# Side-chain changes in a nanobody against an Aeromonas DUF2384 protein

The starting design is a nanobody of 113 residues, modelled against a DUF2384 domain-containing protein from Aeromonas. The target sequence may be just one domain of that protein.

Target sequence: MPCDPLGAHQWIVAGVAPDIVYRLAELMKTDVGTVCQWADIGQSTLARKLRIAAPLSISQGARVYGVAQALDAALVFHRNDTVKTLSWLNRTAWGLGGVAPAKLLATPMGVQAVVDLVGRIRHGVCL

Starting nanobody: DVQLQASGGGSVQAGGSLRLSCVASQNIDSDWTVGWYRQVPGSQRERVALIIRDRIDYAGSVEGRFTISRDNAKNSIYLQMNNLKPEDSAVYYCRAALYGNYWGQGTQVTVSS

A model of the two together, with the target as the first chain:
């Protein structure tokens, strides 16, 4: 997955393969429905796009990219422990106004808040 | 970029078997989604079989008759097609996807009554 902003933009507008949602679910050892909730994508829409090999829309692809960014940051913070990362994602955080990180992943602003929170915790700031 | 070369299509009578092969120009490991789609002229392309990490998905119309496999050491994807029916006649396309999508050029399968 492209890490640079221009590469990410080009990838998203070219059409993100729906397969990535299933791969994220497998990598996190969670179900596809949970990843769909994070990215605000309907499960039936996703299944149809996989069946006919249709790409995600630009907005859907952007949301999946944001979810992947947040998951990467959270995994790095938890030394790739998926159990701890999933638990953390579902736990309310004072640094997020009492909202769980998993509730913020469908917008780029929410993704940035989650990524920033991980950065503050890593530097010894408890939020 | 990954290039995919599909082969193994042909003509067979109903009840027969064929094995499709697809060779990738670069290493494809278990992180890659691999699979087969098929298309009949005038219809949209449809999934036949996919391997997504540890899961294998088949179209209901082929389950029990078709088997997908991969050999990462040979960068190859296979589709064993048994008990073929005239309805299975189509161009079969192999696909490999990680972040982008890559398609083979297709191989024709024709099943006669």
């Amino acid at each position: 997955m492209p890490c640079d902003p221009l590469g990410a933009h080009q990838w998203i507008v070219a059409g993100v393969a729906p397969d990535i949602v299933y791969r994220l679910a497998e990598l996190m050892k969670t179900d596809v429905g949970t990843v769909c909730q994070w990215a605000d994508i309907g499960q039936s829409t996703l299944a149809r796009k996989l069946r006919i090999a249709a790409p995600l829309s630009i907005s859907q692809g952007a949301r999946v990219y944001g979810v992947a960014q947040a998951l990467d940051a959270a995994l790095v913070f938890h030394r790739n422990d998926t159990v701890k990362t999933l638990s953390w994602l579902n736990r309310t955080a004072w640094g997020l106004g009492g909202v769980a990180p998993a509730k913020l992943l469908a917008t780029p602003m929410g993704v940035q808040a989650v990524v920033d929170l991980v950065g503050r915790i890593r530097h010894g700031v408890c939020l | 970029d990954v290039q995919l070369q599909a082969s193994g299509g042909g003509s067979v009578q109903a009840g027969g078997s064929l094995r499709l092969s697809c060779v990738a120009s670069q290493n494809i490991d278990s992180d890659w989604t691999v699979g087969w789609y098929r298309q009949v002229p005038g219809s949209q392309r449809e999934r036949v079989a996919l391997i997504i990490r540890d899961r294998i998905d088949y179209a209901g119309s082929v389950e029990g008759r078709f088997t997908i496999s991969r050999d990462n050491a040979k960068n190859s994807i296979y589709l064993q097609m048994n008990n073929l029916k005239p309805e299975d006649s189509a161009v079969y396309y192999c696909r490999a996807a990680l972040y982008g999508n890559y398609w083979g050029q297709g191989t024709q399968v024709t099943v006669s009554s």

Nothing here is measured in a lab: both the structures and the effect of each change are computer predictions. Residues are numbered sequentially along each chain, without an antibody numbering scheme.

The nanobody uses its three binding loops, CDR1 to CDR3, and its framework. Binder Thr33 in CDR1 rests on target Asp19, while CDR2 lies against target Tyr22, Arg23, Glu26 and Leu50. In CDR3, binder Arg95 forms a salt bridge with target Asp19, and binder Tyr99 reaches target Met1 and Trp11. Framework residues Tyr37, Gln44, Arg47 and Trp103 hold the target stretch from Leu50 to Ala53.

Each mutant makes one change to the best design so far and is compared with it.

## Asparagine 101 to glutamine

What happens when this CDR3 amide becomes one carbon longer?

Result: The change is expected to help. Binder Asn101 only grazes target Ala17, whereas glutamine hydrogen-bonds to the backbone of target Ala53. The extra length probably brings the amide within reach of that partner. This mutant becomes the best design so far.

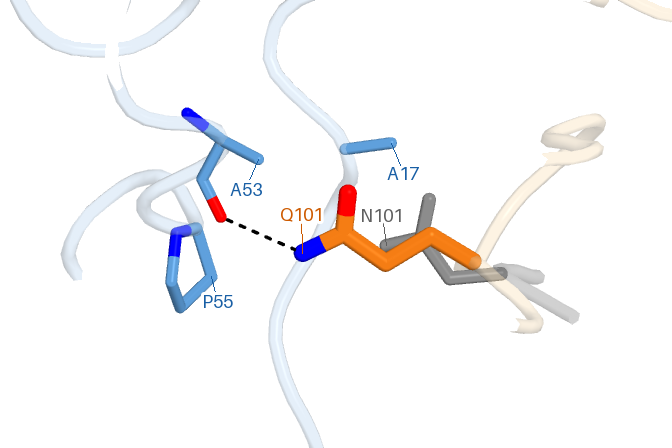
Asparagine 101 to glutamine near target Ala17, Ala53 and Pro55, with the old side chain gray, the new one orange and target residues blue. The close-ups each come from a single predicted structure, whose polar contacts are dashed; a bond that most other predictions lack is treated as absent in the text.

## Alanine 97 to phenylalanine

How does an aromatic ring fare at this small CDR3 position?

Result: It is expected to hurt, so alanine stays. Binder Ala97 lightly touches target Ala17, Asp19 and Arg23. Phenylalanine presses against these and target Ile20, and its backbone bonds to Arg23. However, binder Tyr99 and Gln101 lose their hydrogen bonds to the backbone of target Ala17 and Ala53, respectively. The ring seems to gain contact by displacing its own loop.

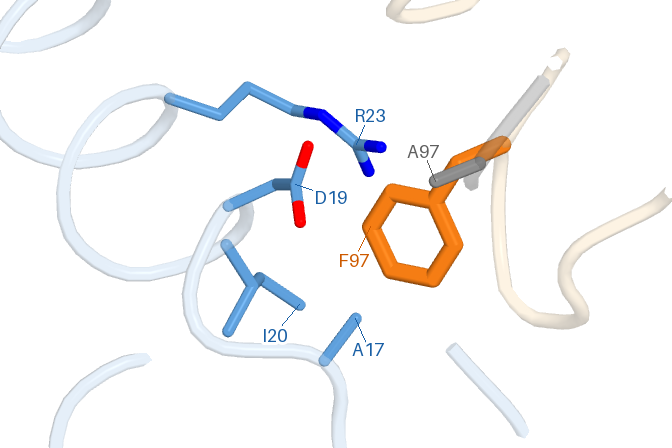
Alanine 97 to phenylalanine, with target Ala17, Asp19, Ile20 and Arg23.

## Arginine 95 to asparagine

What follows from replacing this CDR3 charge with a neutral amide?

Result: Little difference is expected, and arginine is retained. The salt bridge to target Asp19 disappears and asparagine finds no lasting partner, while binder Gln101 gains contact with target Ala17. The bridge appears dispensable in this mutant.

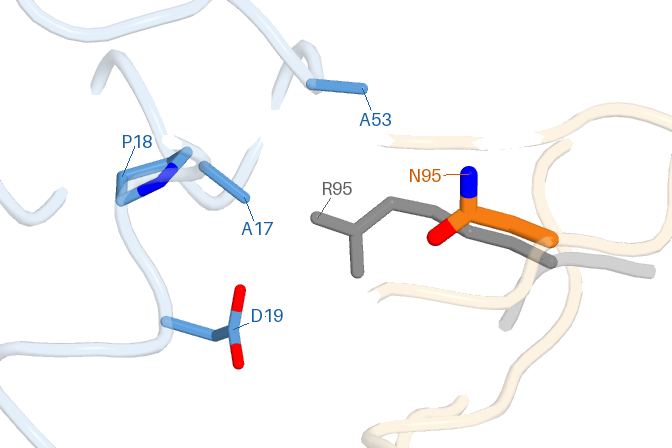
Arginine 95 to asparagine, with target Ala17, Pro18, Asp19 and Ala53.

## Arginine 53 to alanine

Suppose this long CDR2 side chain shrinks to a methyl group. What is the effect?

Result: The change is expected to be neutral and is not kept. Binder Arg53 lies against target Arg23 and Glu26, but alanine touches only Glu26, and binder Leu98 loses its backbone bond to target Arg23. Binder Ile52 settles against target Asp19 and Leu50, which may offset those losses.

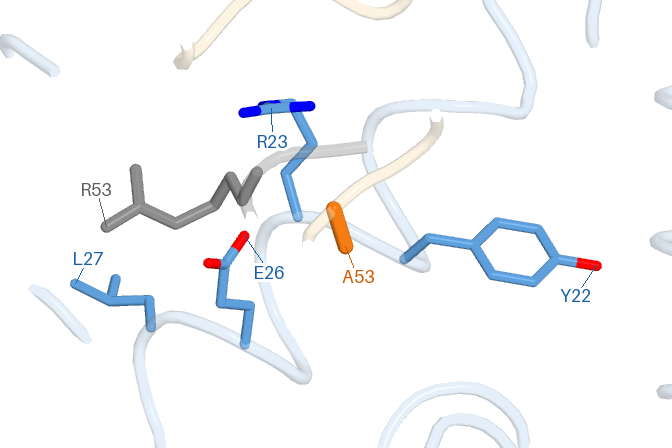
Arginine 53 to alanine, with target Tyr22, Arg23, Glu26 and Leu27.

## Arginine 95 to alanine

How does the same trimming work out in CDR3?

Result: Here it is expected to hurt, and arginine remains. As with asparagine, the bridge to target Asp19 goes and binder Gln101 meets target Ala17, so the missing charge alone cannot explain the outcome. This time binder Tyr37 also loses contact with target Ile52. Alanine may be too small to support the surrounding side chains.

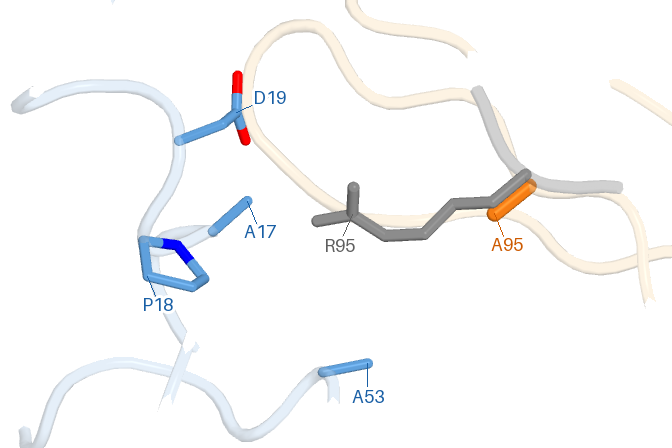
Arginine 95 to alanine, with target Ala17, Pro18, Asp19 and Ala53.

## Glutamine 101 to leucine

What does a hydrophobic side chain do at this CDR3 site?

Result: Leucine is expected to hurt badly, so glutamine stays. Leucine rests on target Ala17 but cannot make glutamine's hydrogen bond to the backbone of target Ala53. Binder Tyr37 also parts from target Ile52. Together with the asparagine comparison, this suggests that the site needs both reach and a polar tip.

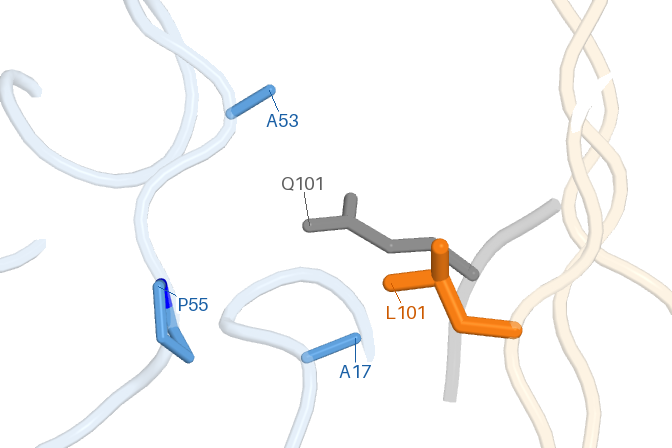
Glutamine 101 to leucine, with target Ala17, Ala53 and Pro55.

## Threonine 33 to serine

What comes of removing a methyl group in CDR1?

Result: The change is expected to help. Binder Thr33 sits against target Asp19 and hydrogen-bonds to target Arg23. Serine keeps both contacts and adds a hydrogen bond to Asp19, while binder Ile52 closes onto target Asp19 and Leu50. The smaller side chain probably positions its hydroxyl more freely. This is now the best design so far.

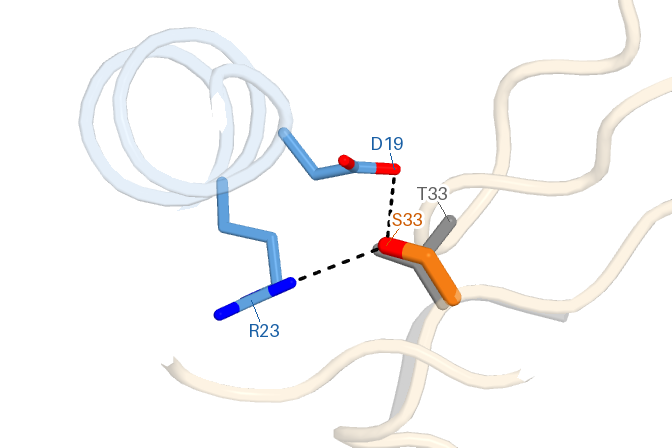
Threonine 33 to serine, with target Asp19 and Arg23.

## Serine 33 to tyrosine

And if that CDR1 hydroxyl is carried on an aromatic ring?

Result: Tyrosine is expected to hurt severely, and serine is kept. Serine bonds to target Asp19 and Arg23, but the mutant cannot be placed reliably on the target, so its contacts are unknown. A plausible reason is that the ring does not fit against this helix.

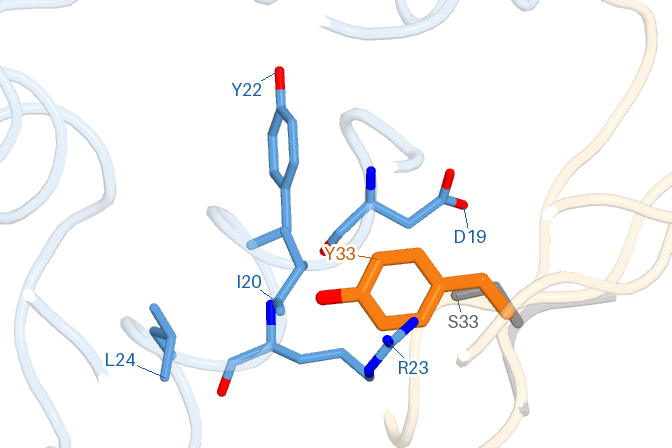
Serine 33 to tyrosine, overlaid on the earlier design's pose, with target Asp19, Ile20, Tyr22, Arg23 and Leu24.

## Tyrosine 99 to phenylalanine

What is the effect of removing the hydroxyl from this CDR3 ring?

Result: No real change is expected, so tyrosine stays. The hydrogen bond to the backbone of target Met1 is lost. Phenylalanine still lies against target Met1 and Trp11, adds contact with Ile20 and a backbone bond to Trp11, and keeps the backbone pairing with target Ala17. The hydroxyl seems optional.

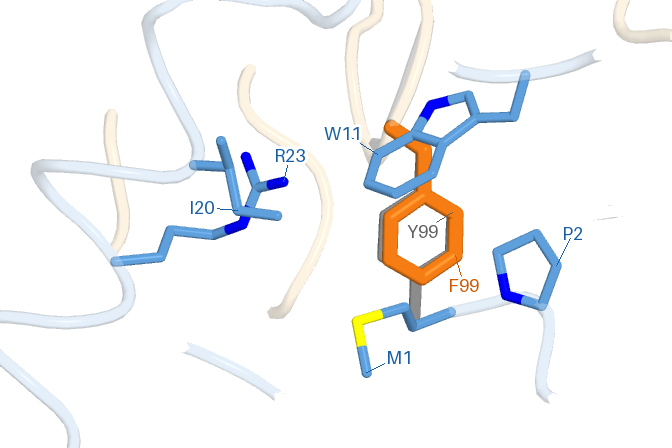
Tyrosine 99 to phenylalanine, with target Met1, Pro2, Trp11, Ile20 and Arg23.

## Tyrosine 99 to glutamine

What if a flexible amide replaces the whole ring?

Result: This too is expected to make little difference and is not adopted. Glutamine gives up target Met1 but still touches target Trp11, and binder Ile52 gains contact with target Arg23. All three residues tried here pair their backbone with target Ala17, which may matter more than the ring.

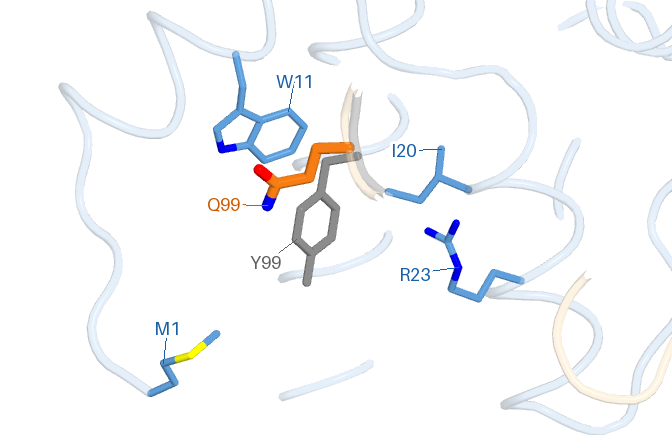
Tyrosine 99 to glutamine, with target Met1, Trp11, Ile20 and Arg23.

## Leucine 98 to tyrosine

How does the neighbouring CDR3 position respond to an aromatic side chain?

Result: The mutant is expected to perform about the same, and leucine remains. Both residues hydrogen-bond to target Arg23 through their backbone. That bond needs no particular side chain, and the ring gains no contact of its own.

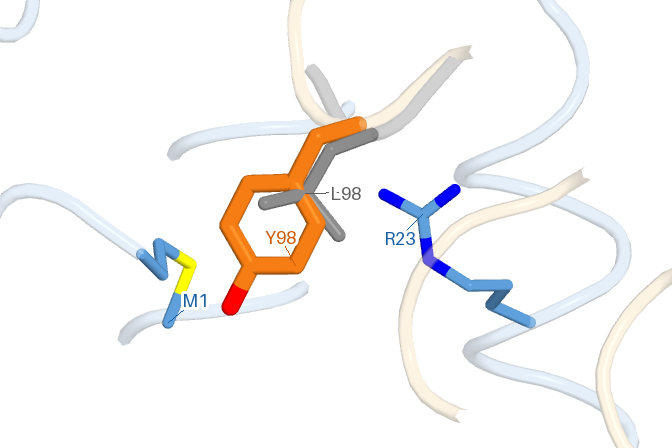
Leucine 98 to tyrosine, with target Met1 and Arg23.

## Arginine 53 to glutamate

What happens when this CDR2 charge is reversed?

Result: The reversal is expected to hurt greatly and is dropped. Binder Arg53 lies against target Arg23 and Glu26, while the mutant has no trustworthy modelled position. Since alanine is tolerated here, repulsion from target Glu26 is a likelier cause than the loss of arginine, especially with binder Asp54 next door.

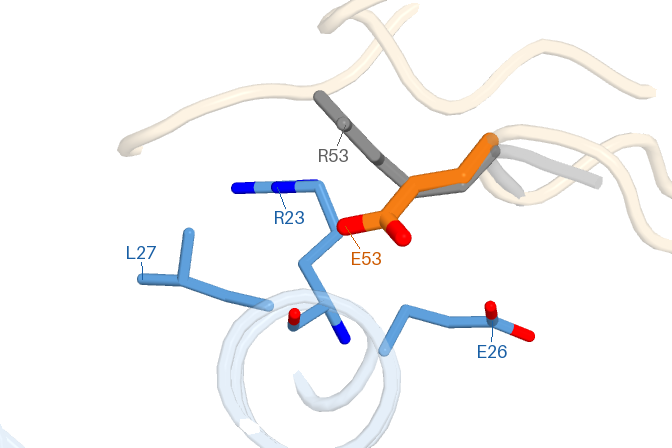
Arginine 53 to glutamate, overlaid on the earlier design's pose, with target Arg23, Glu26 and Leu27.

## Aspartate 57 to asparagine

What does neutralizing this CDR2 acid do?

Result: It is expected to leave binding much as it is, so aspartate stays. Neither residue holds a steady contact with the target, which may be why the charge matters little. Binder Arg55 loses contact with target Tyr22 at no evident cost.

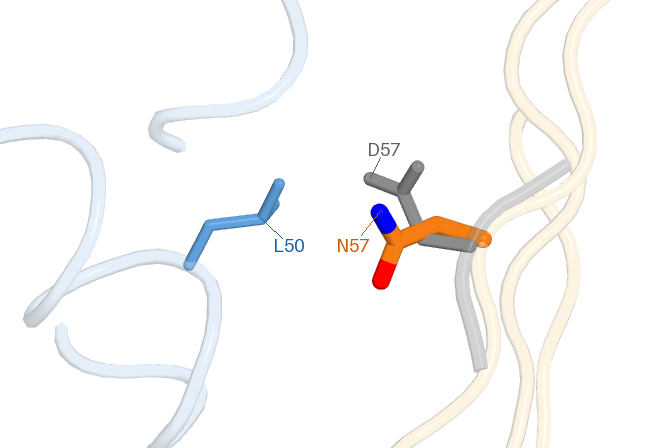
Aspartate 57 to asparagine, with target Leu50.

## Serine 33 to glutamine

How does a longer polar side chain fare at this CDR1 position?

Result: Glutamine is expected to hurt and is not kept. It touches target Asp19 and Arg23 without serine's hydrogen bonds. CDR2 gains contacts with target Arg23, Glu26 and Leu27, but binder Glu46 loses its salt bridge to target Arg51, and binder Leu98 its backbone bond to target Arg23. The added length seems to shift the fit.

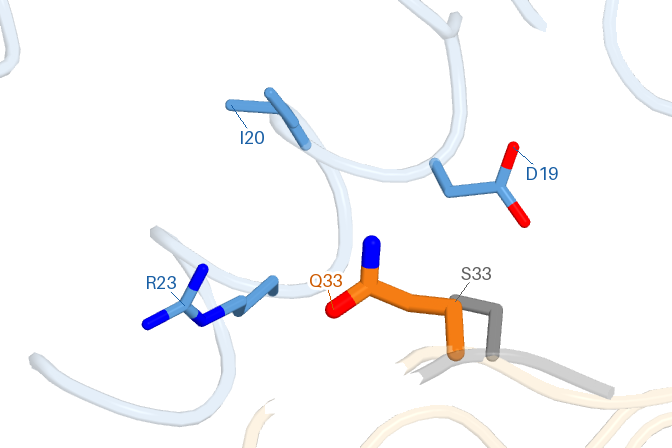
Serine 33 to glutamine, with target Asp19, Ile20 and Arg23.

## Leucine 50 to phenylalanine

What follows from enlarging this hydrophobic CDR2 residue?

Result: The larger residue is expected to hurt, so leucine stays. Either side chain rests on the target's own Leu50, but with phenylalanine, binder Tyr37 loses contact with target Ile52. The ring gains no new partner and may disturb the nearby framework packing.

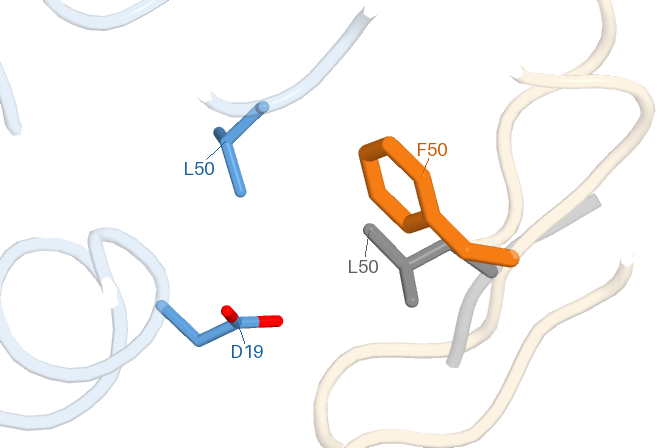
Binder leucine 50 to phenylalanine, with target Asp19 and Leu50.

## Serine 33 to aspartate

What does a negative charge do at this CDR1 site?

Result: Aspartate is expected to hurt, and serine remains. It forms a salt bridge with target Arg23 but sits close to target Asp19, where repulsion probably replaces serine's hydrogen bond. The bridge from binder Glu46 to target Arg51 also goes. New contacts from binder Arg45 to target Ala53 and binder Ile52 to target Arg23 apparently do not compensate.

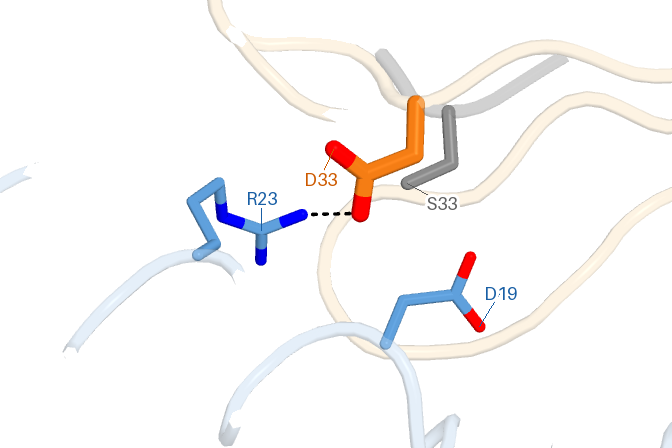
Serine 33 to aspartate, with target Asp19 and Arg23.

## Arginine 53 to asparagine

How does a short, neutral amide fare here in CDR2?

Result: The change is expected to hurt and is set aside. Asparagine keeps contact with target Glu26 but loses target Arg23, and binder Glu46 no longer bridges to target Arg51. Alanine, tried before Ser33 was in place, also gives up Arg23 without harm, so the local contacts do not explain the difference.

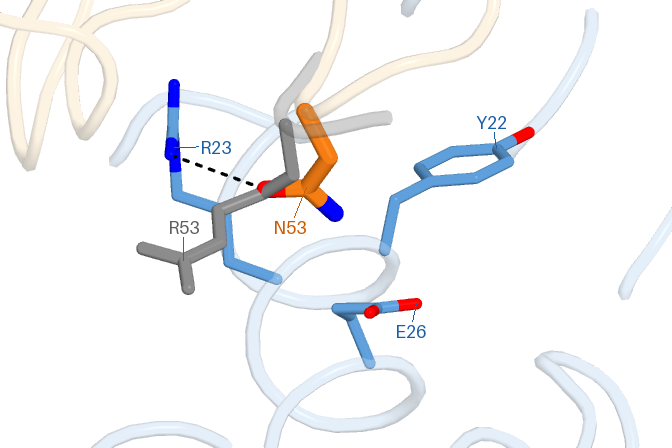
Arginine 53 to asparagine, with target Tyr22, Arg23 and Glu26.

## Glycine 100 to histidine

What happens when this CDR3 glycine acquires a side chain?

Result: Histidine is expected to help. Binder Gly100 only brushes target Gly15 and Ala17. Histidine lies against target Trp11 and Ala14 and hydrogen-bonds to the Trp11 backbone, so its polar ring probably fills unused space.

Other contacts rearrange. Binder Asp31 gains a salt bridge to target Arg23, while binder Ser33 loses its bond to that residue. Binder Arg53 trades packing on target Arg23 for target Tyr22, though the two positive charges are close, and the Leu50 residues of the two chains separate. This mutant becomes the best design so far.

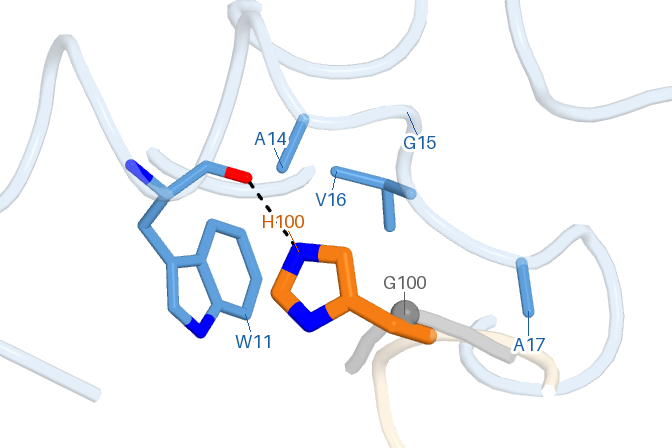
Glycine 100 to histidine, with target Trp11, Ala14, Gly15, Val16 and Ala17.

## Aspartate 31 to glutamate

What is the effect of lengthening this CDR1 acid?

Result: No appreciable effect is expected, and aspartate is retained. Both acids form a salt bridge with target Arg23, whose flexible side chain can presumably accommodate either length.

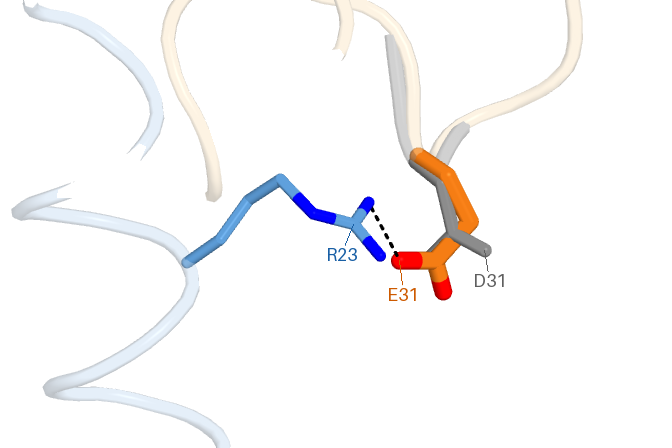
Aspartate 31 to glutamate, with target Arg23.

## The resulting design

The best design overall carries three changes: asparagine 101 to glutamine, threonine 33 to serine and glycine 100 to histidine. It is predicted to bind far better than the starting design, and its interface is modelled with confidence.

Final nanobody: DVQLQASGGGSVQAGGSLRLSCVASQNIDSDWSVGWYRQVPGSQRERVALIIRDRIDYAGSVEGRFTISRDNAKNSIYLQMNNLKPEDSAVYYCRAALYHQYWGQGTQVTVSS

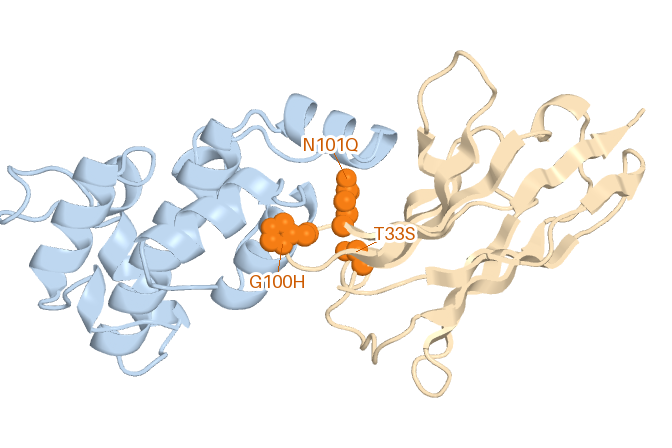
The whole final complex, with the target pale blue, the binder pale orange and the side chains that differ from the start as orange spheres.

## What this target wants from a binder

The predictions favor polar side chains sized to reach their partners. Binder position 33 does best with serine, hydrogen-bonded to target Asp19. Position 101 favors glutamine, which reaches the backbone of target Ala53, and position 100 favors histidine, which combines packing with a bond to the backbone of target Trp11.

Around these, binder Tyr37, Gln44, Glu46, Arg47 and Trp103 hold the target stretch from Leu50 to Ala53, and binder Ile52 rests on target Asp19, Tyr22 and Leu50. These positions are untested, but several mutants predicted to be weaker lose the packing of binder Tyr37 on target Ile52 or the bridge from binder Glu46 to target Arg51.

Either acid at binder position 31 pairs with target Arg23, and positions 57, 98 and 99 tolerate the changes tried. Arginine suits position 53, where it bridges to target Glu26 in the final model, and position 95, opposite target Asp19. Neither arginine appears essential, since alanine serves at 53 and asparagine at 95.

The predictions argue against large or acidic side chains at binder position 33, phenylalanine at 50 or 97, glutamate or asparagine at 53, alanine at 95 and leucine at 101. They favor added contact where it leaves the hydrogen bonds of CDR3 and the framework's hold on the target intact.